# Side-chain recognition between a minibinder and the Staphylococcus arginine repressor

The target was the arginine repressor from Staphylococcus.

Target sequence: MEKEKRLELIKLLLKNNKISTVRELAEILEEQYNLIFSMTTVAKDLQELNVTKVPNGANQSYYVLPEKNSAKSYREAFKKYRQDSVNSVIVKDSYILIKTEPGFARTINYCIDQMQLPHVLGTVSGNDVIMVLLKSAEEAEYVKYLLLET

Starting binder sequence: SELREKEMRFVELVMELGSLEEQKEILEFLKKLLKQYQEELANADPEDEDFIAALKEEVEATKEMIKALEEHIAEEEAALN

A model of the two together, with the target as the first chain:
Amino acid sequence: MEKEKRLELIKLLLKNNKISTVRELAEILEEQYNLIFSMTTVAKDLQELNVTKVPNGANQSYYVLPEKNSAKSYREAFKKYRQDSVNSVIVKDSYILIKTEPGFARTINYCIDQMQLPHVLGTVSGNDVIMVLLKSAEEAEYVKYLLLET
Amino acid sequence: SELREKEMRFVELVMELGSLEEQKEILEFLKKLLKQYQEELANADPEDEDFIAALKEEVEATKEMIKALEEHIAEEEAALN
């Protein structure tokens, strides 16, 4: 199979499936398409496509391609996590501290990073806490409002 | 890595824009994050190799953020005298 055709098939598989490992992708290619490639070949293909791993729930991740208009989808994902997995949102000085259910902070932080919120300078997270850095307490209160009310 | 770049940018912004008091508060927050990562690593399922690798990367990145911020705070405190 030509490399270009292989890359297009991999793109299709990533768009339609949440695939977490090179081995998992190689298994799908073999089982569903009867195509056998080394894990090294598949790993190089993923690198060439500029795929990234994004958090997917508690301590899980999967491969994604770049997509346009992803901010809207991440705003919707954030609203779902807000309902079930965000325990508190507190402004302190020029930061927002967000407490989450254990294991969800990285996933929620990724959603926040992708939502295109105004005034956010940066974020960092652990297992159950996220810090969102803003320029001032006023901007932090405004962004807290956006996170909780919109 | 993308994680490393994001975290170093965060700490650079803290050093540039934060007051000395805010920098100290964030330093304590980063120390709590480091402890969280180390505890997760100690309790991780040894068969979950990808999770362990991700945790090790977070531990190293957090240590670098702490070191950078500690050094910056020390320089600012010295300049006050």

All structures and effects on binding described here came from computational prediction, and none was measured in a laboratory.

## 1. D50K

D50, in the binder's third helix, formed a salt bridge with target K53. Reversing its charge was predicted to be roughly neutral, and the starting design remained the parent sequence. K50 found no lasting partner, which suggested that the bridge contributed little.

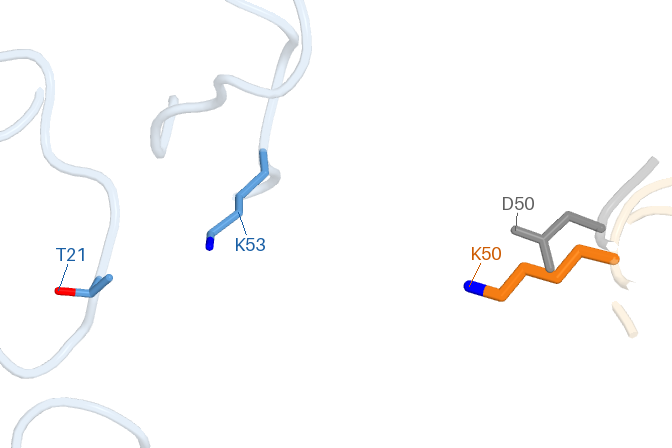
D50K beside target T21 and K53, with the old side chain in gray, the new one in orange and target residues in blue. The close-ups each come from a single predicted structure, whose polar contacts are dashed; a bond that most other predictions lack is treated as absent in the text.

## 2. L17Y

In the binder's first helix, L17 only grazed target L121. Tyrosine here was predicted to boost binding, and the candidate became the parent sequence. Y17 rested against L121, while binder V14 gained contact with target L133 and binder E22 added a hydrogen bond to the backbone of target S94. The broad ring probably covered a nonpolar patch that leucine had scarcely reached.

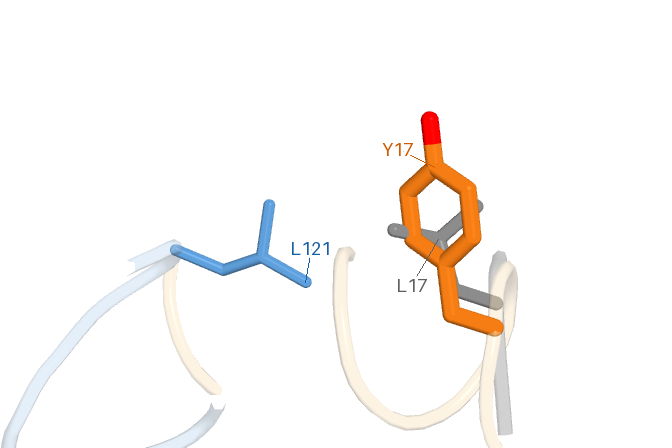
L17Y beside target L121.

## 3. F10Y

Binder F10, also in the first helix, lay across target strand residues G122, T123, V124, M131 and L133. Adding a hydroxyl to its ring was computed to be highly unfavorable, and the mutation was dropped. The binder could no longer be placed reliably. Plausibly, this largely nonpolar site offered the hydroxyl neither room nor a hydrogen-bond partner.

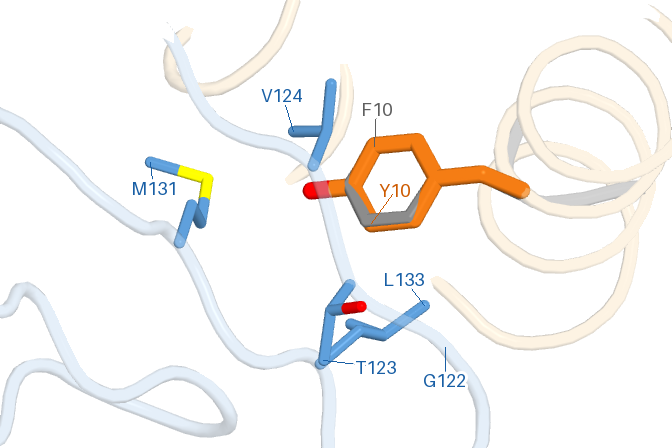
F10Y with target G122, T123, V124, M131 and L133.

## 4. I26V and F29G

In the binder's second helix, I26 touched target Y95 and M131, and F29 covered target L97, V124, V129 and M131. Shrinking both was expected to reduce affinity sharply, so the parent sequence stood. No dependable complex emerged. Lost nonpolar surface and glycine's tendency to loosen helices were possible causes, but the two mutations could not be judged separately.

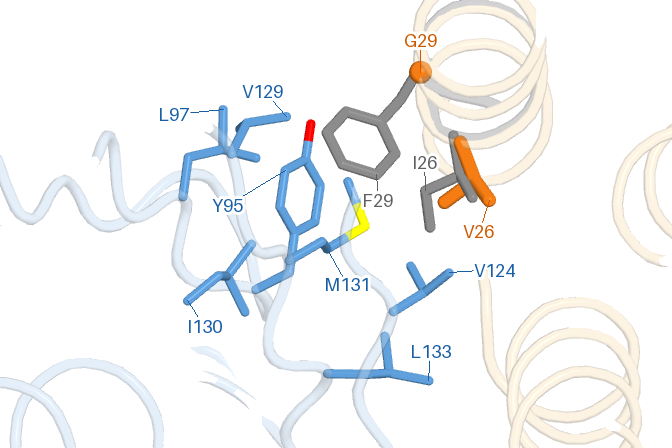
I26V and F29G, laid onto the parent's pose, near target Y95, L97, V124, V129 and M131.

## 5. F29M

This candidate changed binder F29 alone, replacing the ring that met target L97, V124, V129 and M131 with a flexible chain. It was predicted to impair binding severely and was set aside. Its position on the target was uncertain. Since methionine is also nonpolar, the site seemed to depend on the ring's shape and rigidity as well.

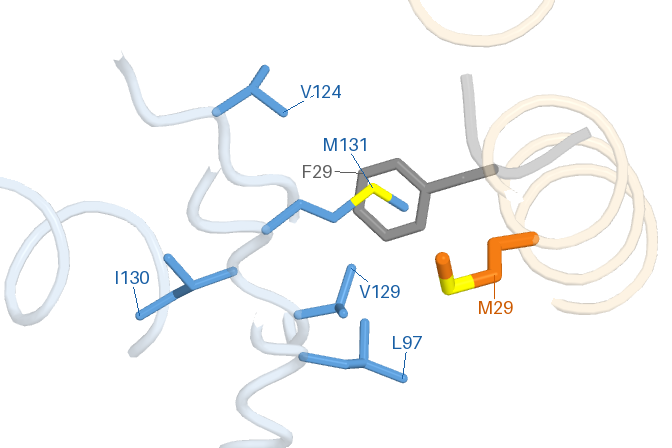
F29M among target L97, V124, V129 and M131.

## 6. Q36R and F51T

Binder Q36, in the second helix, hydrogen-bonded to target D128 and the backbone of N127, whereas binder F51, in the third, had no persistent contact in this parent. Together the mutations were predicted to be strongly deleterious, and neither was kept.

R36 merely brushed D128, and T51 made no stable contact. Binder L33 also lost target V124, and binder Y37 and E40 lost their respective hydrogen bonds to the target's S125 backbone and N127. Arginine may have fitted this loop poorly despite a charge complementary to D128, although its effect was not isolated.

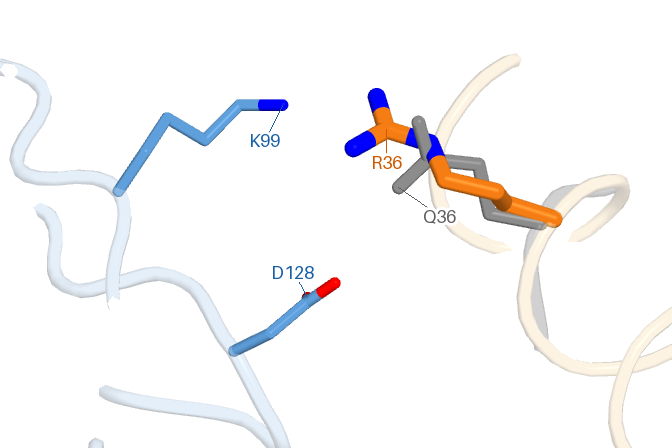
Q36R near target K99 and D128, with the old binder laid onto the new pose.

## 7. Y17E and F51R

Charges replaced binder Y17, which leaned on target L121, and binder F51, which lacked a regular partner. The pair was predicted to diminish binding greatly and was discarded. E17 still lay against L121 and R51 engaged nothing consistently, so the contacts alone did not explain the result. A carboxylate beside a nonpolar side chain was one possible liability.

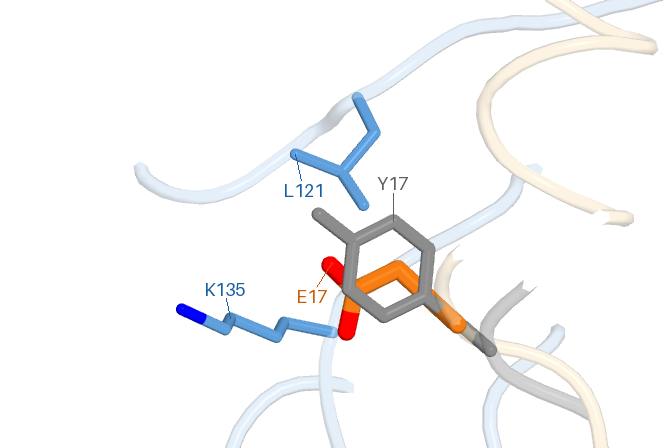
Y17E with target L121 and K135.

## 8. L80A

L80, near the end of the binder's third helix, had no sustained contact with the target. Alanine was expected to leave affinity about the same, and the parent sequence was retained. A80 was equally uninvolved, as suited a position away from the interface.

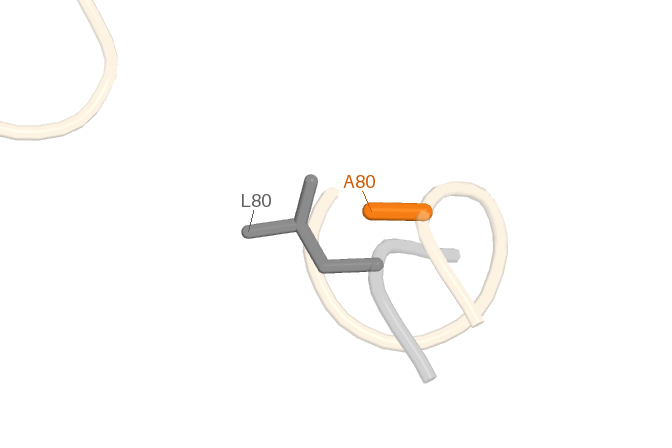
L80A, with no target residue near enough to be drawn.

## 9. A54L

Binder A54, in the third helix, made no regular contact with the target. Leucine was computed to be favorable and entered the parent sequence. L54 lightly touched target R106, perhaps shielding part of that arginine's aliphatic stem, though so faint a contact was an incomplete explanation.

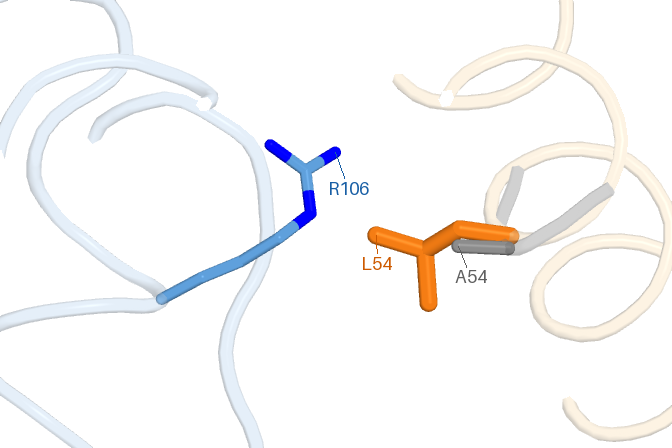
A54L beside target R106.

## 10. L54I

Binder L54, just within reach of target R106, was exchanged for its isomer. The mutation was predicted to diminish binding, and leucine stayed. I54 lost that touch, binder F29 lost target V124, and binder K32 was no longer close to target K99. Branching next to the backbone may have altered the side chain's reach or suited the helix less well.

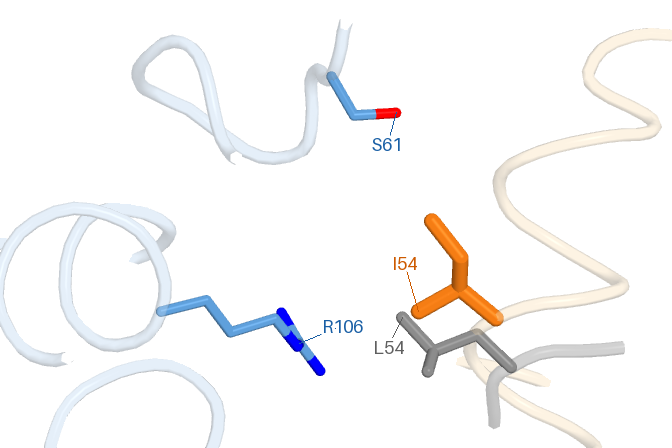
L54I with target S61 and R106.

## 11. K6T and F10M

In the first helix, binder K6 formed a salt bridge with target D113 and hydrogen bonds with N109 and T123, while binder F10 covered target G122, T123, V124 and M131. Replacing both was computed to be very unfavorable, and the candidate was rejected. No trustworthy binding arrangement was found. Threonine lacks lysine's charge and reach, and methionine lacks a flat ring, so either or both could have been responsible.

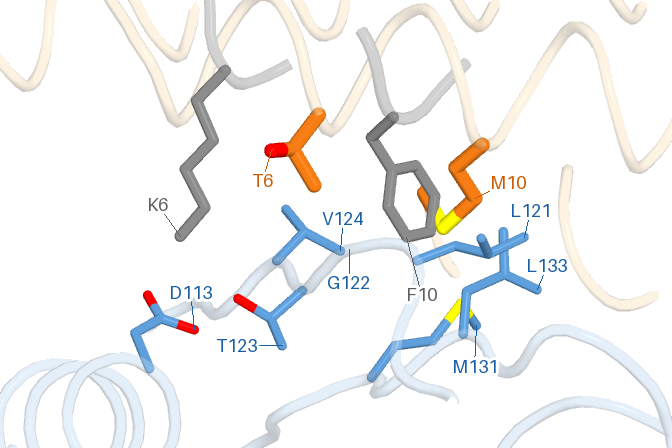
K6T and F10M near target D113, G122, T123, V124 and M131.

## 12. F51R

In the current parent sequence, binder F51 rested against target loop residue N59. Arginine alone was predicted to be essentially neutral and was not adopted. R51 held no lasting contact, and binder K32 no longer sat near target K99. The contact with N59 thus appeared dispensable.

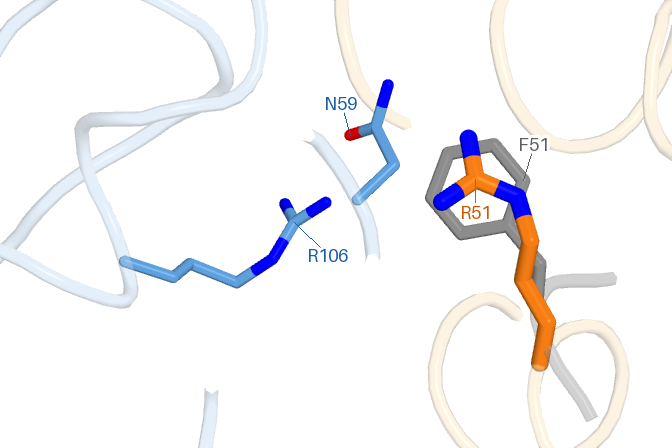
F51R with target N59 and R106.

## 13. F29N

A small polar amide replaced binder F29 over target L97, V124, V129 and M131. This was expected to reduce affinity substantially, so phenylalanine remained. N29 kept only M131. Binder L30 and L33 picked up target M131 and V129, respectively, while L33 lost target S125. These neighbors apparently could not compensate for the ring, in keeping with the glycine and methionine candidates.

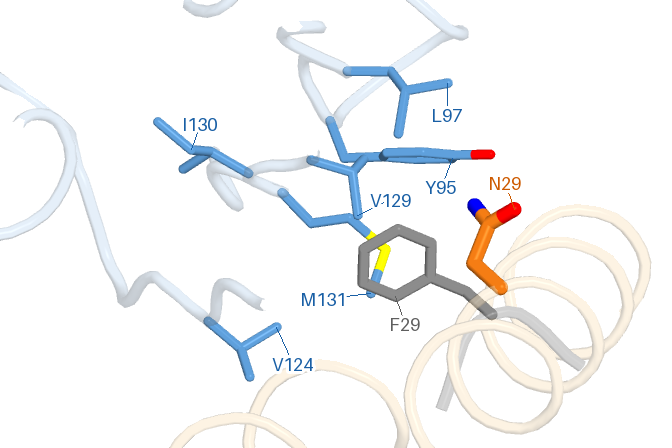
F29N among target Y95, L97, V124, V129 and M131.

## 14. Y17E

Binder Y17, by now lying against both target L121 and K135, was changed to glutamate on its own. The mutation was predicted to be strongly deleterious and was not retained. E17 only skimmed K135, without a salt bridge, and binder V14 lost target L133. The site seemed to reward nonpolar surface over complementary charge. With F51R about neutral alone, Y17E probably also accounted for the seventh candidate's result.

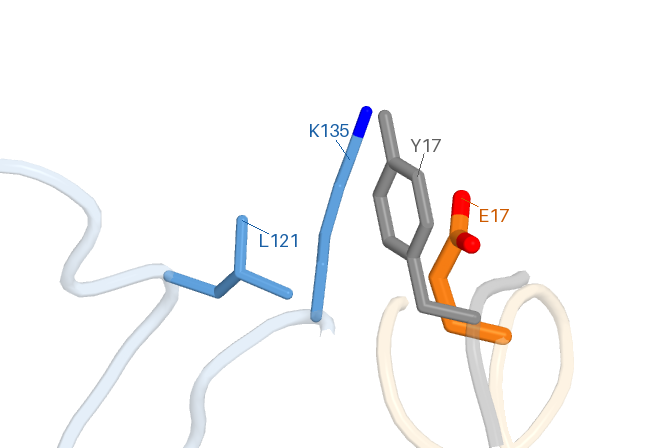
Y17E beside target L121 and K135.

## 15. R9W

Binder R9, in the first helix, made glancing contact with target L121. Tryptophan was predicted to impair binding, leaving the parent sequence unchanged. W9 touched L121 just as lightly, so its bulk bought no further packing, and binder K32 was no longer near target K99. These contacts gave no clear reason for the decline.

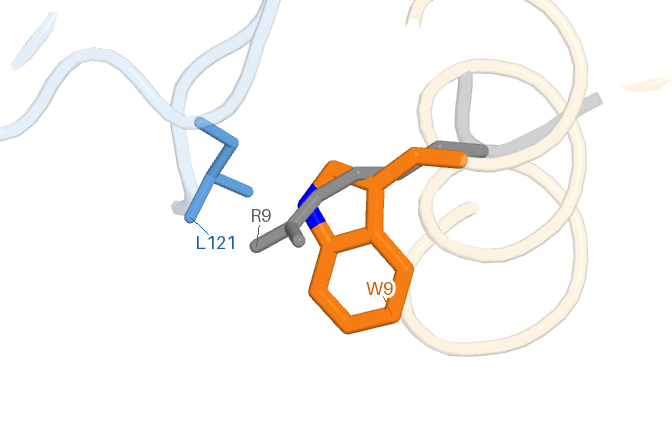
R9W beside target L121.

## 16. E7M and K32A

Binder E7, in the first helix, brushed target V124, and binder K32, in the second, sat near the like charge of target K99. The two mutations together were expected to enhance affinity, and both were kept.

M7 still only grazed V124, and A32 had no regular partner. Binder Q36 and Y37 gained packing against target G126 and S125, respectively, while binder K6, F29 and L33 lost theirs against target T123, V124 and S125. Relief of charge repulsion or removal of a carboxylate near valine could have helped, but neither mutation was tried alone.

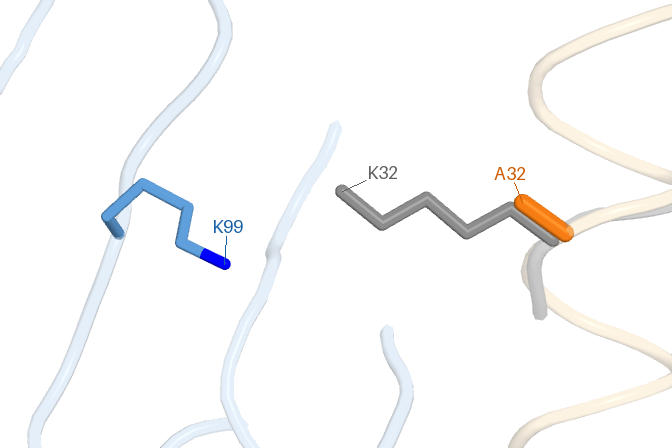
K32A beside target K99.

## The final design and the target's preferences

The last candidate was the best overall. It carried E7M, L17Y, K32A and A54L, which together were predicted to improve binding greatly over the start.

Final binder sequence: SELREKMMRFVELVMEYGSLEEQKEILEFLKALLKQYQEELANADPEDEDFIALLKEEVEATKEMIKALEEHIAEEEAALN

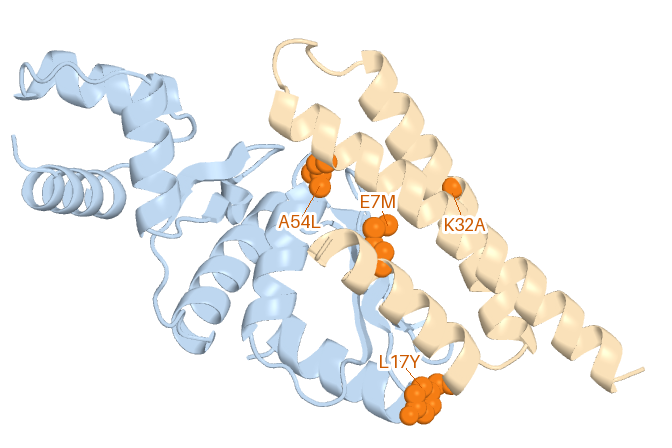
The whole final complex, with the target in pale blue, the binder in pale orange and the side chains that differ from the start as orange spheres.

The predictions favored aromatic rings over the target's nonpolar strand surface: binder F10 across target G122 to V124, M131 and L133, binder F29 against target L97, V129 and M131, and binder Y17 against target L121 and K135. The binder's aliphatic L13, V14, I26 and L33 completed this core.

Around it, binder K6 paired with target D113, binder Q36 and Y37 hydrogen-bonded along target S125 to D128, and binder E40 and E58 formed salt bridges with target R106, although none of these was varied alone. The predictions also preferred leucine at binder position 54 and, as a pair, methionine at 7 and alanine at 32. Positions 50, 51 and 80 tolerated the single mutations tried.

What the predictions disfavored in the binder was a ring hydroxyl at position 10, a smaller or more flexible side chain at 29 and glutamate at 17, followed less severely by tryptophan at 9 and isoleucine at 54.